Biochemist: This site mixes greasy side chains with polar groups and exposed backbone, so a binder must cover the former while replacing the water around the latter. The target is a staphylococcal helix-turn-helix protein that binds the mecA promoter region.

Target sequence: MDRQSFTDLIQTKFKMVRIEAGYTQDTMAQTIGLSKKTLVQIEKERVLPNWTTCISICALFRDSEVLNSTFGCDPLEIVSNNFKKSLCISKPCTNK

Starting nanobody, numbered sequentially: QVQLQESGGGLVQAGGSLRLSCAASGSISSFLSMDWDRQAPGKQRELVATILRSGTIDYADSVKGRFTISRDNAKNTVYLQMNSLKPEDTAVYYCNALEAVDDHANRRYWGQGTQVTVSS

Modelled complex:
């Protein structure tokens, strides 16, 4: 999975992650460290969350069933295995 | 509101070469990345090559060793040199660029695409 595909998936699932958590847009924005304006634009799919925002979402919502189902594994394992530079071969997900 | 225009597509025999160009209407030196993607009929769009602002380059496995991405910041142009072309390289090739909107979000711009057809 490349960075563009990963970012697109996070954008697409972002609203459902918020609804799953029971958060308002204001609470979600505060939790991630976004302005509400930026959060609304991400949910409308008008802008992409940048790389550090995607990582923050994976870290904060690591236990999200939406994200775990989307990636087929732990969101942080996807990040570590696919996007952290290594001389070794990528490791598969440890669960699912 | 950046505009991207691809050129250099066409019909070529297998084993041949083409060079694609992507001209931007503004400075490309500030983009986070510029990419080439392709979409063959009946298939999903796939990433072919990327160049980051830092100069870091990555390729899809299917084109590695045959394709070379490069850029000329003075001409606001990104290139894709395609060598040893195969019929499976036949697709519409799209240029795209990633621009930061703020500290947390980006916008992606797409060109119109240029057709590459590789005959056997």
């Amino acid at each position: 999975m490349d960075r563009q595909s990963f970012t697109d998936l996070i954008q697409t699932k972002f609203k459902m992650v918020r609804i799953e958590a029971g958060y308002t847009q204001d609470t979600m924005a505060q939790t991630i460290g976004l302005s509400k304006k930026t959060l609304v634009q991400i949910e409308k799919e008008r802008v992409l969350p940048n790389w550090t925002t995607c990582i923050s979402i994976c870290a904060l919502f690591r236990d999200s069933e939406v994200l775990n189902s989307t990636f087929g594994c732990d969101p942080l394992e996807i990040v570590s295995n696919n996007f952290k530079k290594s001389l070794c071969i990528s490791k598969p997900c440890t669960n699912k | 509101q950046v505009q991207l225009q691809e050129s250099g597509g066409g019909l070529v025999q297998a084993g041949g070469s083409l060079r694609l160009s992507c001209a931007a209407s503004g400075s490309i030196s500030s983009f986070l990345s510029m990419d080439w993607d392709r979409q063959a009929p009946g298939k999903q769009r796939e990433l072919v090559a990327t160049i980051l602002r830092s100069g870091t380059i990555d390729y899809a496995d299917s084109v590695k060793g045959r394709f070379t991405i490069s850029r000329d910041n003075a001409k606001n142009t990104v290139y894709l040199q395609m060598n040893s072309l195969k019929p499976e390289d036949t697709a519409v090739y799209y240029c795209n660029a990633l621009e930061a909107v703020d500290d947390h979000a980006n916008r992606r711009y797409w060109g119109q695409g240029t057709q590459v057809t590789v005959s056997s």

Structural biologist: Every structure and outcome here comes from computation, and no binding has been measured. The nanobody's CDR3 lies along the target's V47 to N50 loop and also reaches Q4, G33, L34, T38 and T53. Each variant is compared with the parent, the best design up to that point.

Biochemist: The binder's D102, in CDR3, hydrogen-bonds to the target's helical T38. What does D102N do?

Structural biologist: It is predicted to be helpful, and N102 goes into the parent. The bond to T38 remains. A neutral amide may be cheaper to strip of water than a carboxylate, and threonine needs no charged partner.

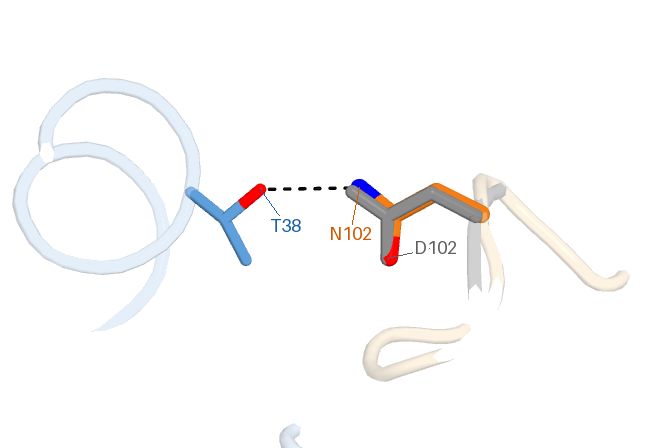
D102N beside the target's T38, with the old side chain gray, the new one orange and the target blue. Dashes in these pictures mark polar contacts in a single prediction; the text goes by what most predictions agree on, which may be fewer bonds.

Biochemist: R108, late in CDR3, rests against the target's Q4. How does R108Q fare?

Structural biologist: It underperforms badly in silico, and the model cannot place the nanobody reliably. Arginine's reach or charge may matter near the target's first helix, which carries the acidic D8.

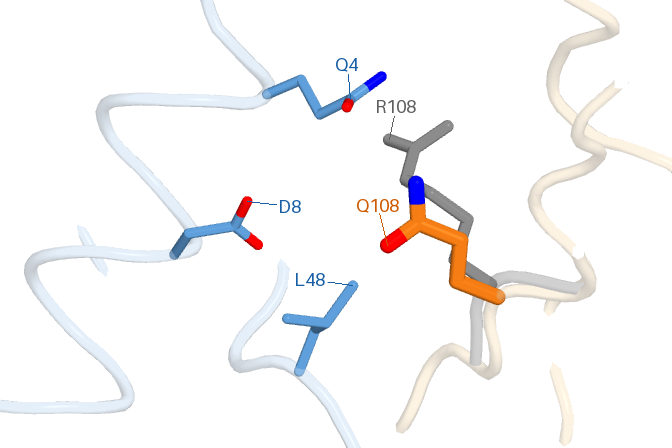
R108Q overlaid on the parent's pose, with target residues Q4, D8 and L48.

Biochemist: What about N102S+D103L+N106F+R108Y? In the parent, N102 bonds to the target's T38, D103 has a backbone hydrogen bond with N50, N106 pairs backbones with L48 and lies against N50, and R108 meets Q4.

Structural biologist: The set is predicted to be very harmful, leaving no dependable complex. It removes much of CDR3's polar character, though losing R108 could be enough to explain the result.

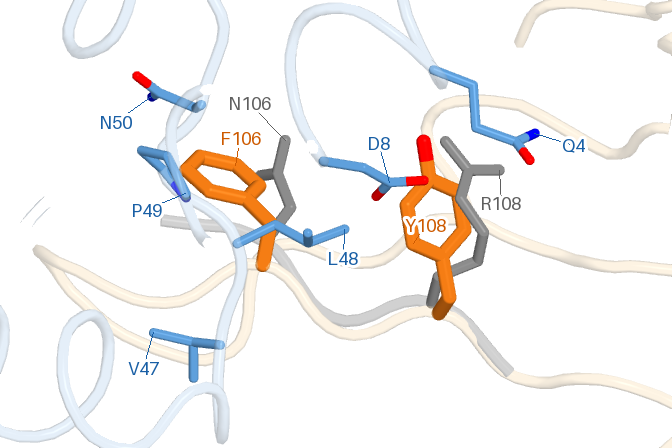
N106F and R108Y on the parent's pose, near target residues Q4, L48 and N50.

Biochemist: Also in CDR3, L98 grazes the target's L48 and A105 sits against V47. And with L98Y+A105M?

Structural biologist: That variant falls far short of the parent in silico, with no settled binding mode. Both side chains grow and may crowd the target's loop, but their effects cannot be separated.

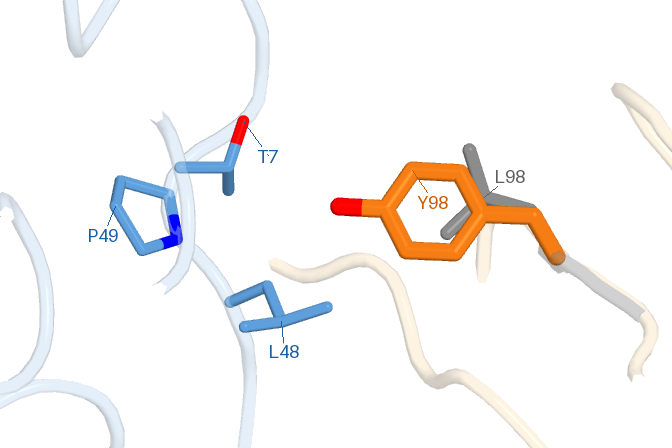
L98Y superimposed on the parent's pose, beside the target's T7, L48 and P49.

Biochemist: D103N+A105P alters the residues that meet the target's N50 and V47, respectively. What happens?

Structural biologist: It is predicted to be severely harmful, and the docking becomes uncertain. Proline removes a backbone NH and restricts the chain between H104 and N106, which both pair with target backbone. That could disturb the pairing, although D103N may contribute.

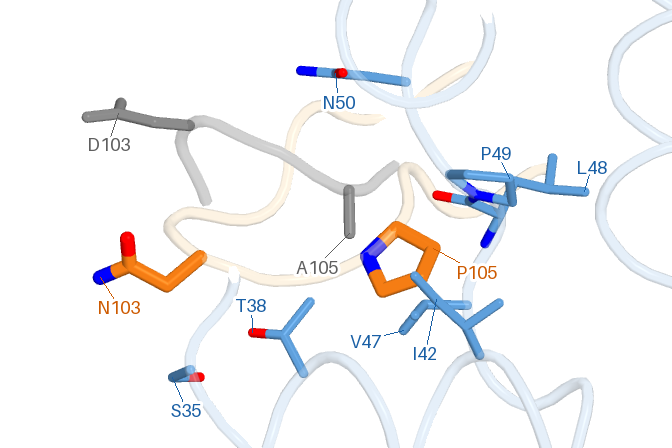
A105P and D103N on the parent's pose, with target residues including T38, V47 and N50.

Biochemist: Take N106E+R108G, where N106 lies along the target's L48 and N50, and R108 against Q4.

Structural biologist: It underperforms by a wide margin in silico and yields no trustworthy pose. Glycine gives up the side chain that met Q4 and may loosen CDR3. The added acid's role is unresolved.

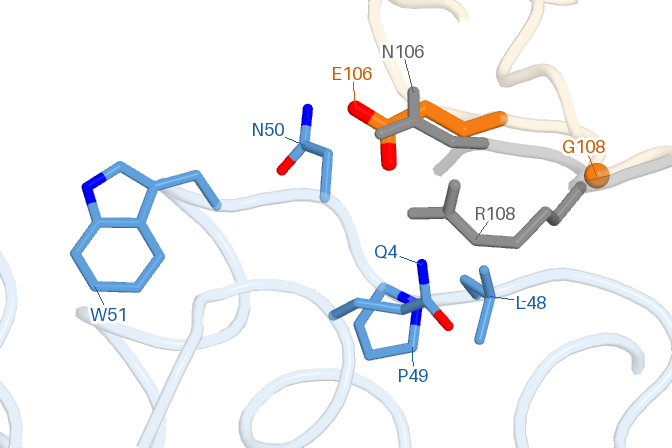
N106E and R108G overlaid on the parent's pose, near the target's Q4, L48 and N50.

Biochemist: How about N102F+D103N, at the binder's hydrogen bonds to the target's T38 and N50?

Structural biologist: The pair is predicted to be strongly harmful, with no clear placement on the target. Phenylalanine's side chain cannot hydrogen-bond to T38, a plausible cause, but D103N again shares the suspicion.

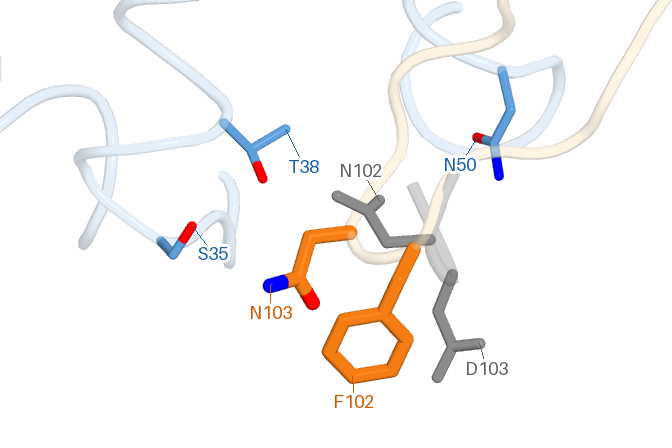
N102F and D103N on the parent's pose, with target residues S35, T38 and N50.

Biochemist: The binder's R107 only brushes the target's R46 and V47, while R108 contacts Q4. What comes of R107K+R108F?

Structural biologist: It underperforms heavily in silico, and its position is ill defined. Lysine keeps the charge at 107, so I suspect 108 more, where an aromatic ring may be a poor substitute for arginine.

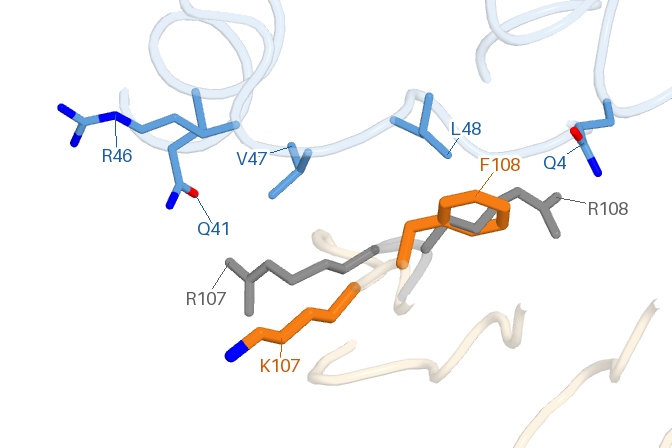
R108F and R107K superimposed on the parent's pose, near the target's Q4, R46 and V47.

Biochemist: L52, in CDR2, has no persistent target contact, and N106 runs along the target's L48 and N50. What does L52Y+N106M give?

Structural biologist: It outperforms the parent in silico, and both substitutions carry forward. M106 keeps the backbone bond to L48 and the contact with N50, and now packs against L48 too. Y52 finds no lasting partner. The extra hydrophobic contact may help, but neither substitution is isolated.

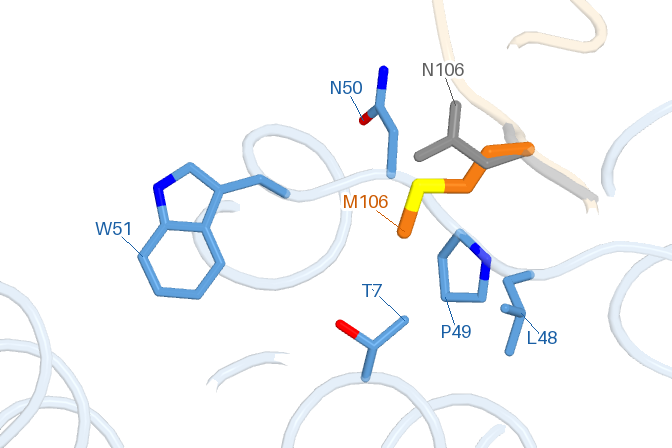
N106M with target residues including L48, P49 and N50.

Biochemist: Consider V101L+D103N+A105R+R108G. The binder's V101 and A105 flank the target's V47, D103 bonds to N50, and R108 touches Q4.

Structural biologist: This is predicted to be very harmful, and no convincing complex emerges. Larger residues around V47 and the loss of R108 are both plausible causes.

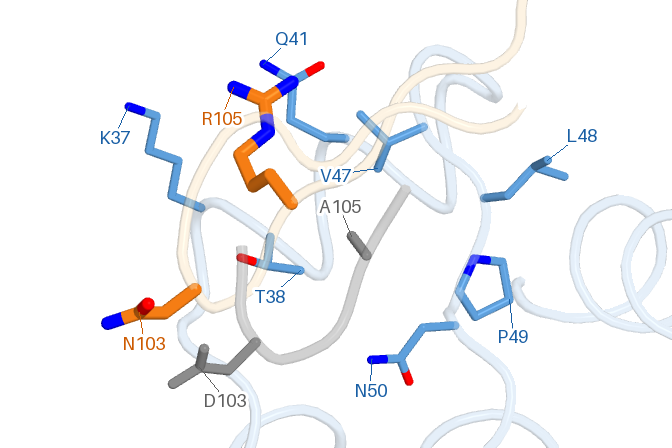
A105R and D103N on the parent's pose, with target residues including T38, V47 and N50.

Biochemist: What about D103E alone, at the binder's backbone hydrogen bond with the target's N50?

Structural biologist: It underperforms in silico, so the parent stands. The bond persists and the charge is the same, so the contacts do not explain the drop.

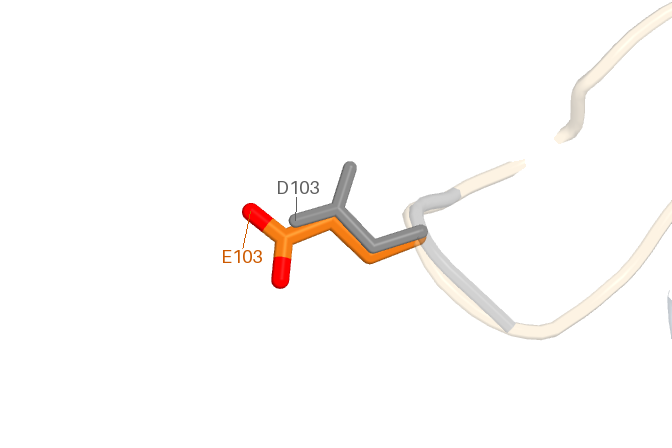
D103E, with no target residue near enough to be drawn.

Biochemist: And S33E+A100E+D103E+M106N? S33 in CDR1 and A100 in CDR3 have no regular target contact, D103 bonds to the target's N50, and M106 meets L48 and N50.

Structural biologist: The combination is predicted to be helpful and becomes the parent. E33 and E100 form no stable contacts, and E103 keeps its bond. N106 retains the backbone pairing and the N50 contact but gives up the packing on L48.

Elsewhere, the binder's framework R45 gains a salt bridge to the target's D8, its L47 a backbone hydrogen bond with D2, and its N96 a hydrogen bond to Q4. A salt bridge from the binder's D58 to the target's K85 disappears. The nanobody may sit better against the target's N-terminus, but no single substitution can take credit, and D103E by itself was unfavorable.

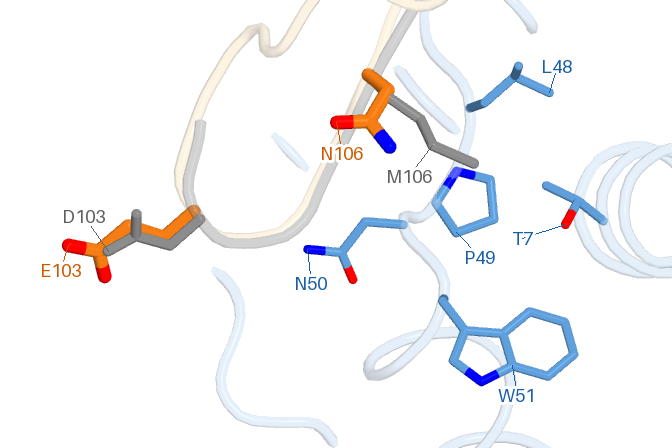
M106N and D103E, with target residues including L48, P49 and N50.

Biochemist: The binder's Y52 now skims the target's R3. H104 lies against L34, pairs backbones with N50 and has a backbone hydrogen bond with T53. How does Y52Q+H104W compare?

Structural biologist: It is predicted to be harmful and is not kept. W104 preserves those contacts, packs additionally against G33 and T53, and hydrogen-bonds to G33's backbone, while Q52 loses touch with R3. The larger ring may carry a hidden cost, or the tyrosine may matter. More contacts do not guarantee a better prediction.

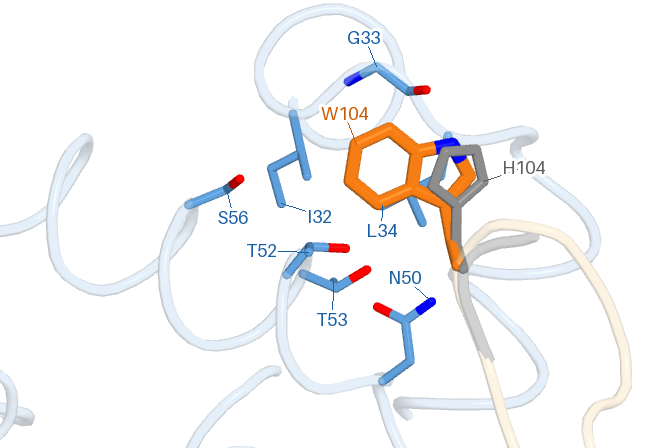
H104W among target residues including G33, L34, N50 and T53.

Biochemist: E33R+R53S+I57T+D58S changes CDR1 and CDR2 residues with no consistent hold on the target. What is the result?

Structural biologist: It underperforms sharply in silico, with no reliable pose. Direct contacts offer no explanation. Altered charge or loop shape might be responsible.

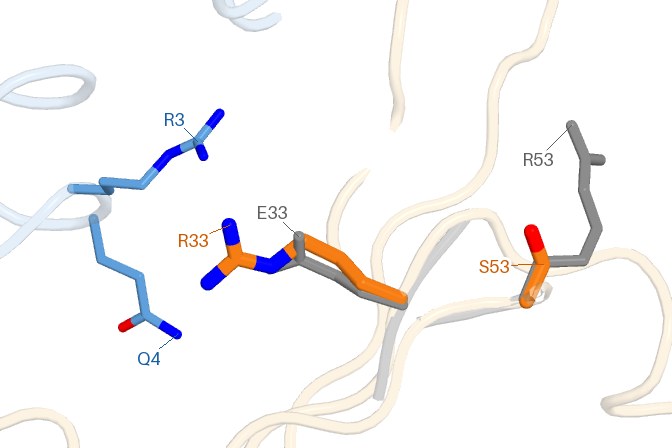
E33R and R53S overlaid on the parent's pose, with the target's R3 and Q4.

Biochemist: What does A105L do alone, where the binder's alanine meets the target's V47?

Structural biologist: It is predicted to be highly harmful, and the model no longer settles on a complex. Leucine suits valine chemically, so lack of room is the likelier problem. That also fits the variants carrying methionine, proline or arginine here.

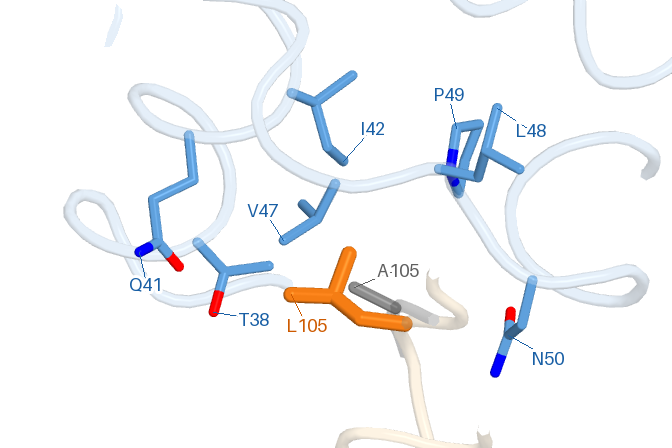
A105L on the parent's pose, among target residues including T38, I42 and V47.

Biochemist: And Y52F+L98Y+N106S+R107Y? The binder's Y52 lightly touches the target's R3, L98 grazes L48, and R107 brushes R46 and V47, while N106 lies along L48 and N50.

Structural biologist: It underperforms greatly in silico, without a credible docking. L98Y appears in an earlier unfavorable variant too, so crowding near L48 is possible, but it never occurs alone.

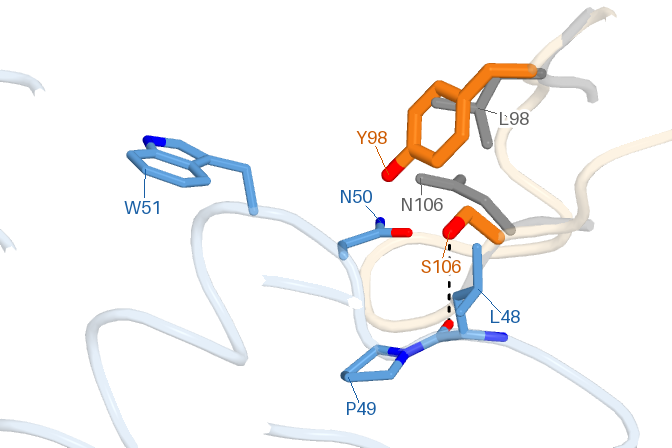
N106S and L98Y, with target residues L48, P49, N50 and W51.

Biochemist: Which design comes out best overall?

Structural biologist: The one carrying S33E+L52Y+A100E+D102N+D103E, with asparagine restored at 106. It far outperforms the starting nanobody in silico, although confidence in its modelled interface is only moderate.

Final sequence: QVQLQESGGGLVQAGGSLRLSCAASGSISSFLEMDWDRQAPGKQRELVATIYRSGTIDYADSVKGRFTISRDNAKNTVYLQMNSLKPEDTAVYYCNALEEVNEHANRRYWGQGTQVTVSS

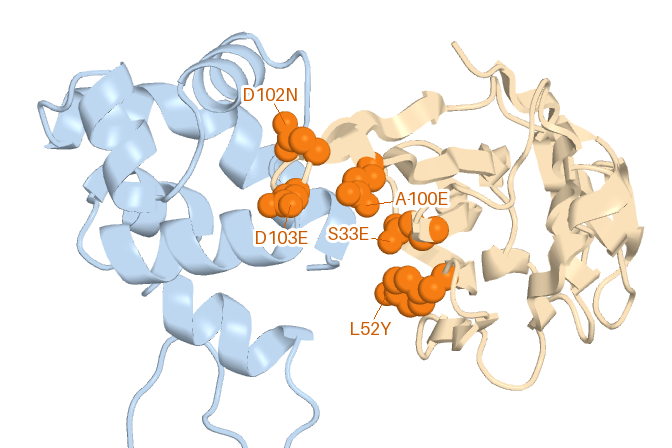
The whole final complex, with the target pale blue, the binder pale orange and side chains that differ from the start as orange spheres.

Biochemist: So what does this target want from a binder?

Structural biologist: The predictions favor a CDR3 whose backbone pairs with the target's loop, H104 with N50 and N106 with L48. They favor a neutral amide at 102 for T38, and valine at 101 and a small alanine at 105 around V47. Histidine at 104 covers L34, with no demonstrated gain from a larger ring. Position 106 accepts asparagine or methionine, and 103 is acidic in every favored design, with glutamate's value depending on context.

At the target's N-terminus, they favor arginine at 108 against Q4. In the final model, the binder's D35, D37 and N96 also hydrogen-bond to Q4, its R45 pairs with D8, and its L47 contacts D2.

The clearest things to avoid are enlarging A105 and replacing R108, since each is predicted to be very harmful even as a lone substitution. L98Y, D103N and wholesale changes to CDR1 and CDR2 also look unfavorable, though that evidence comes only from combinations.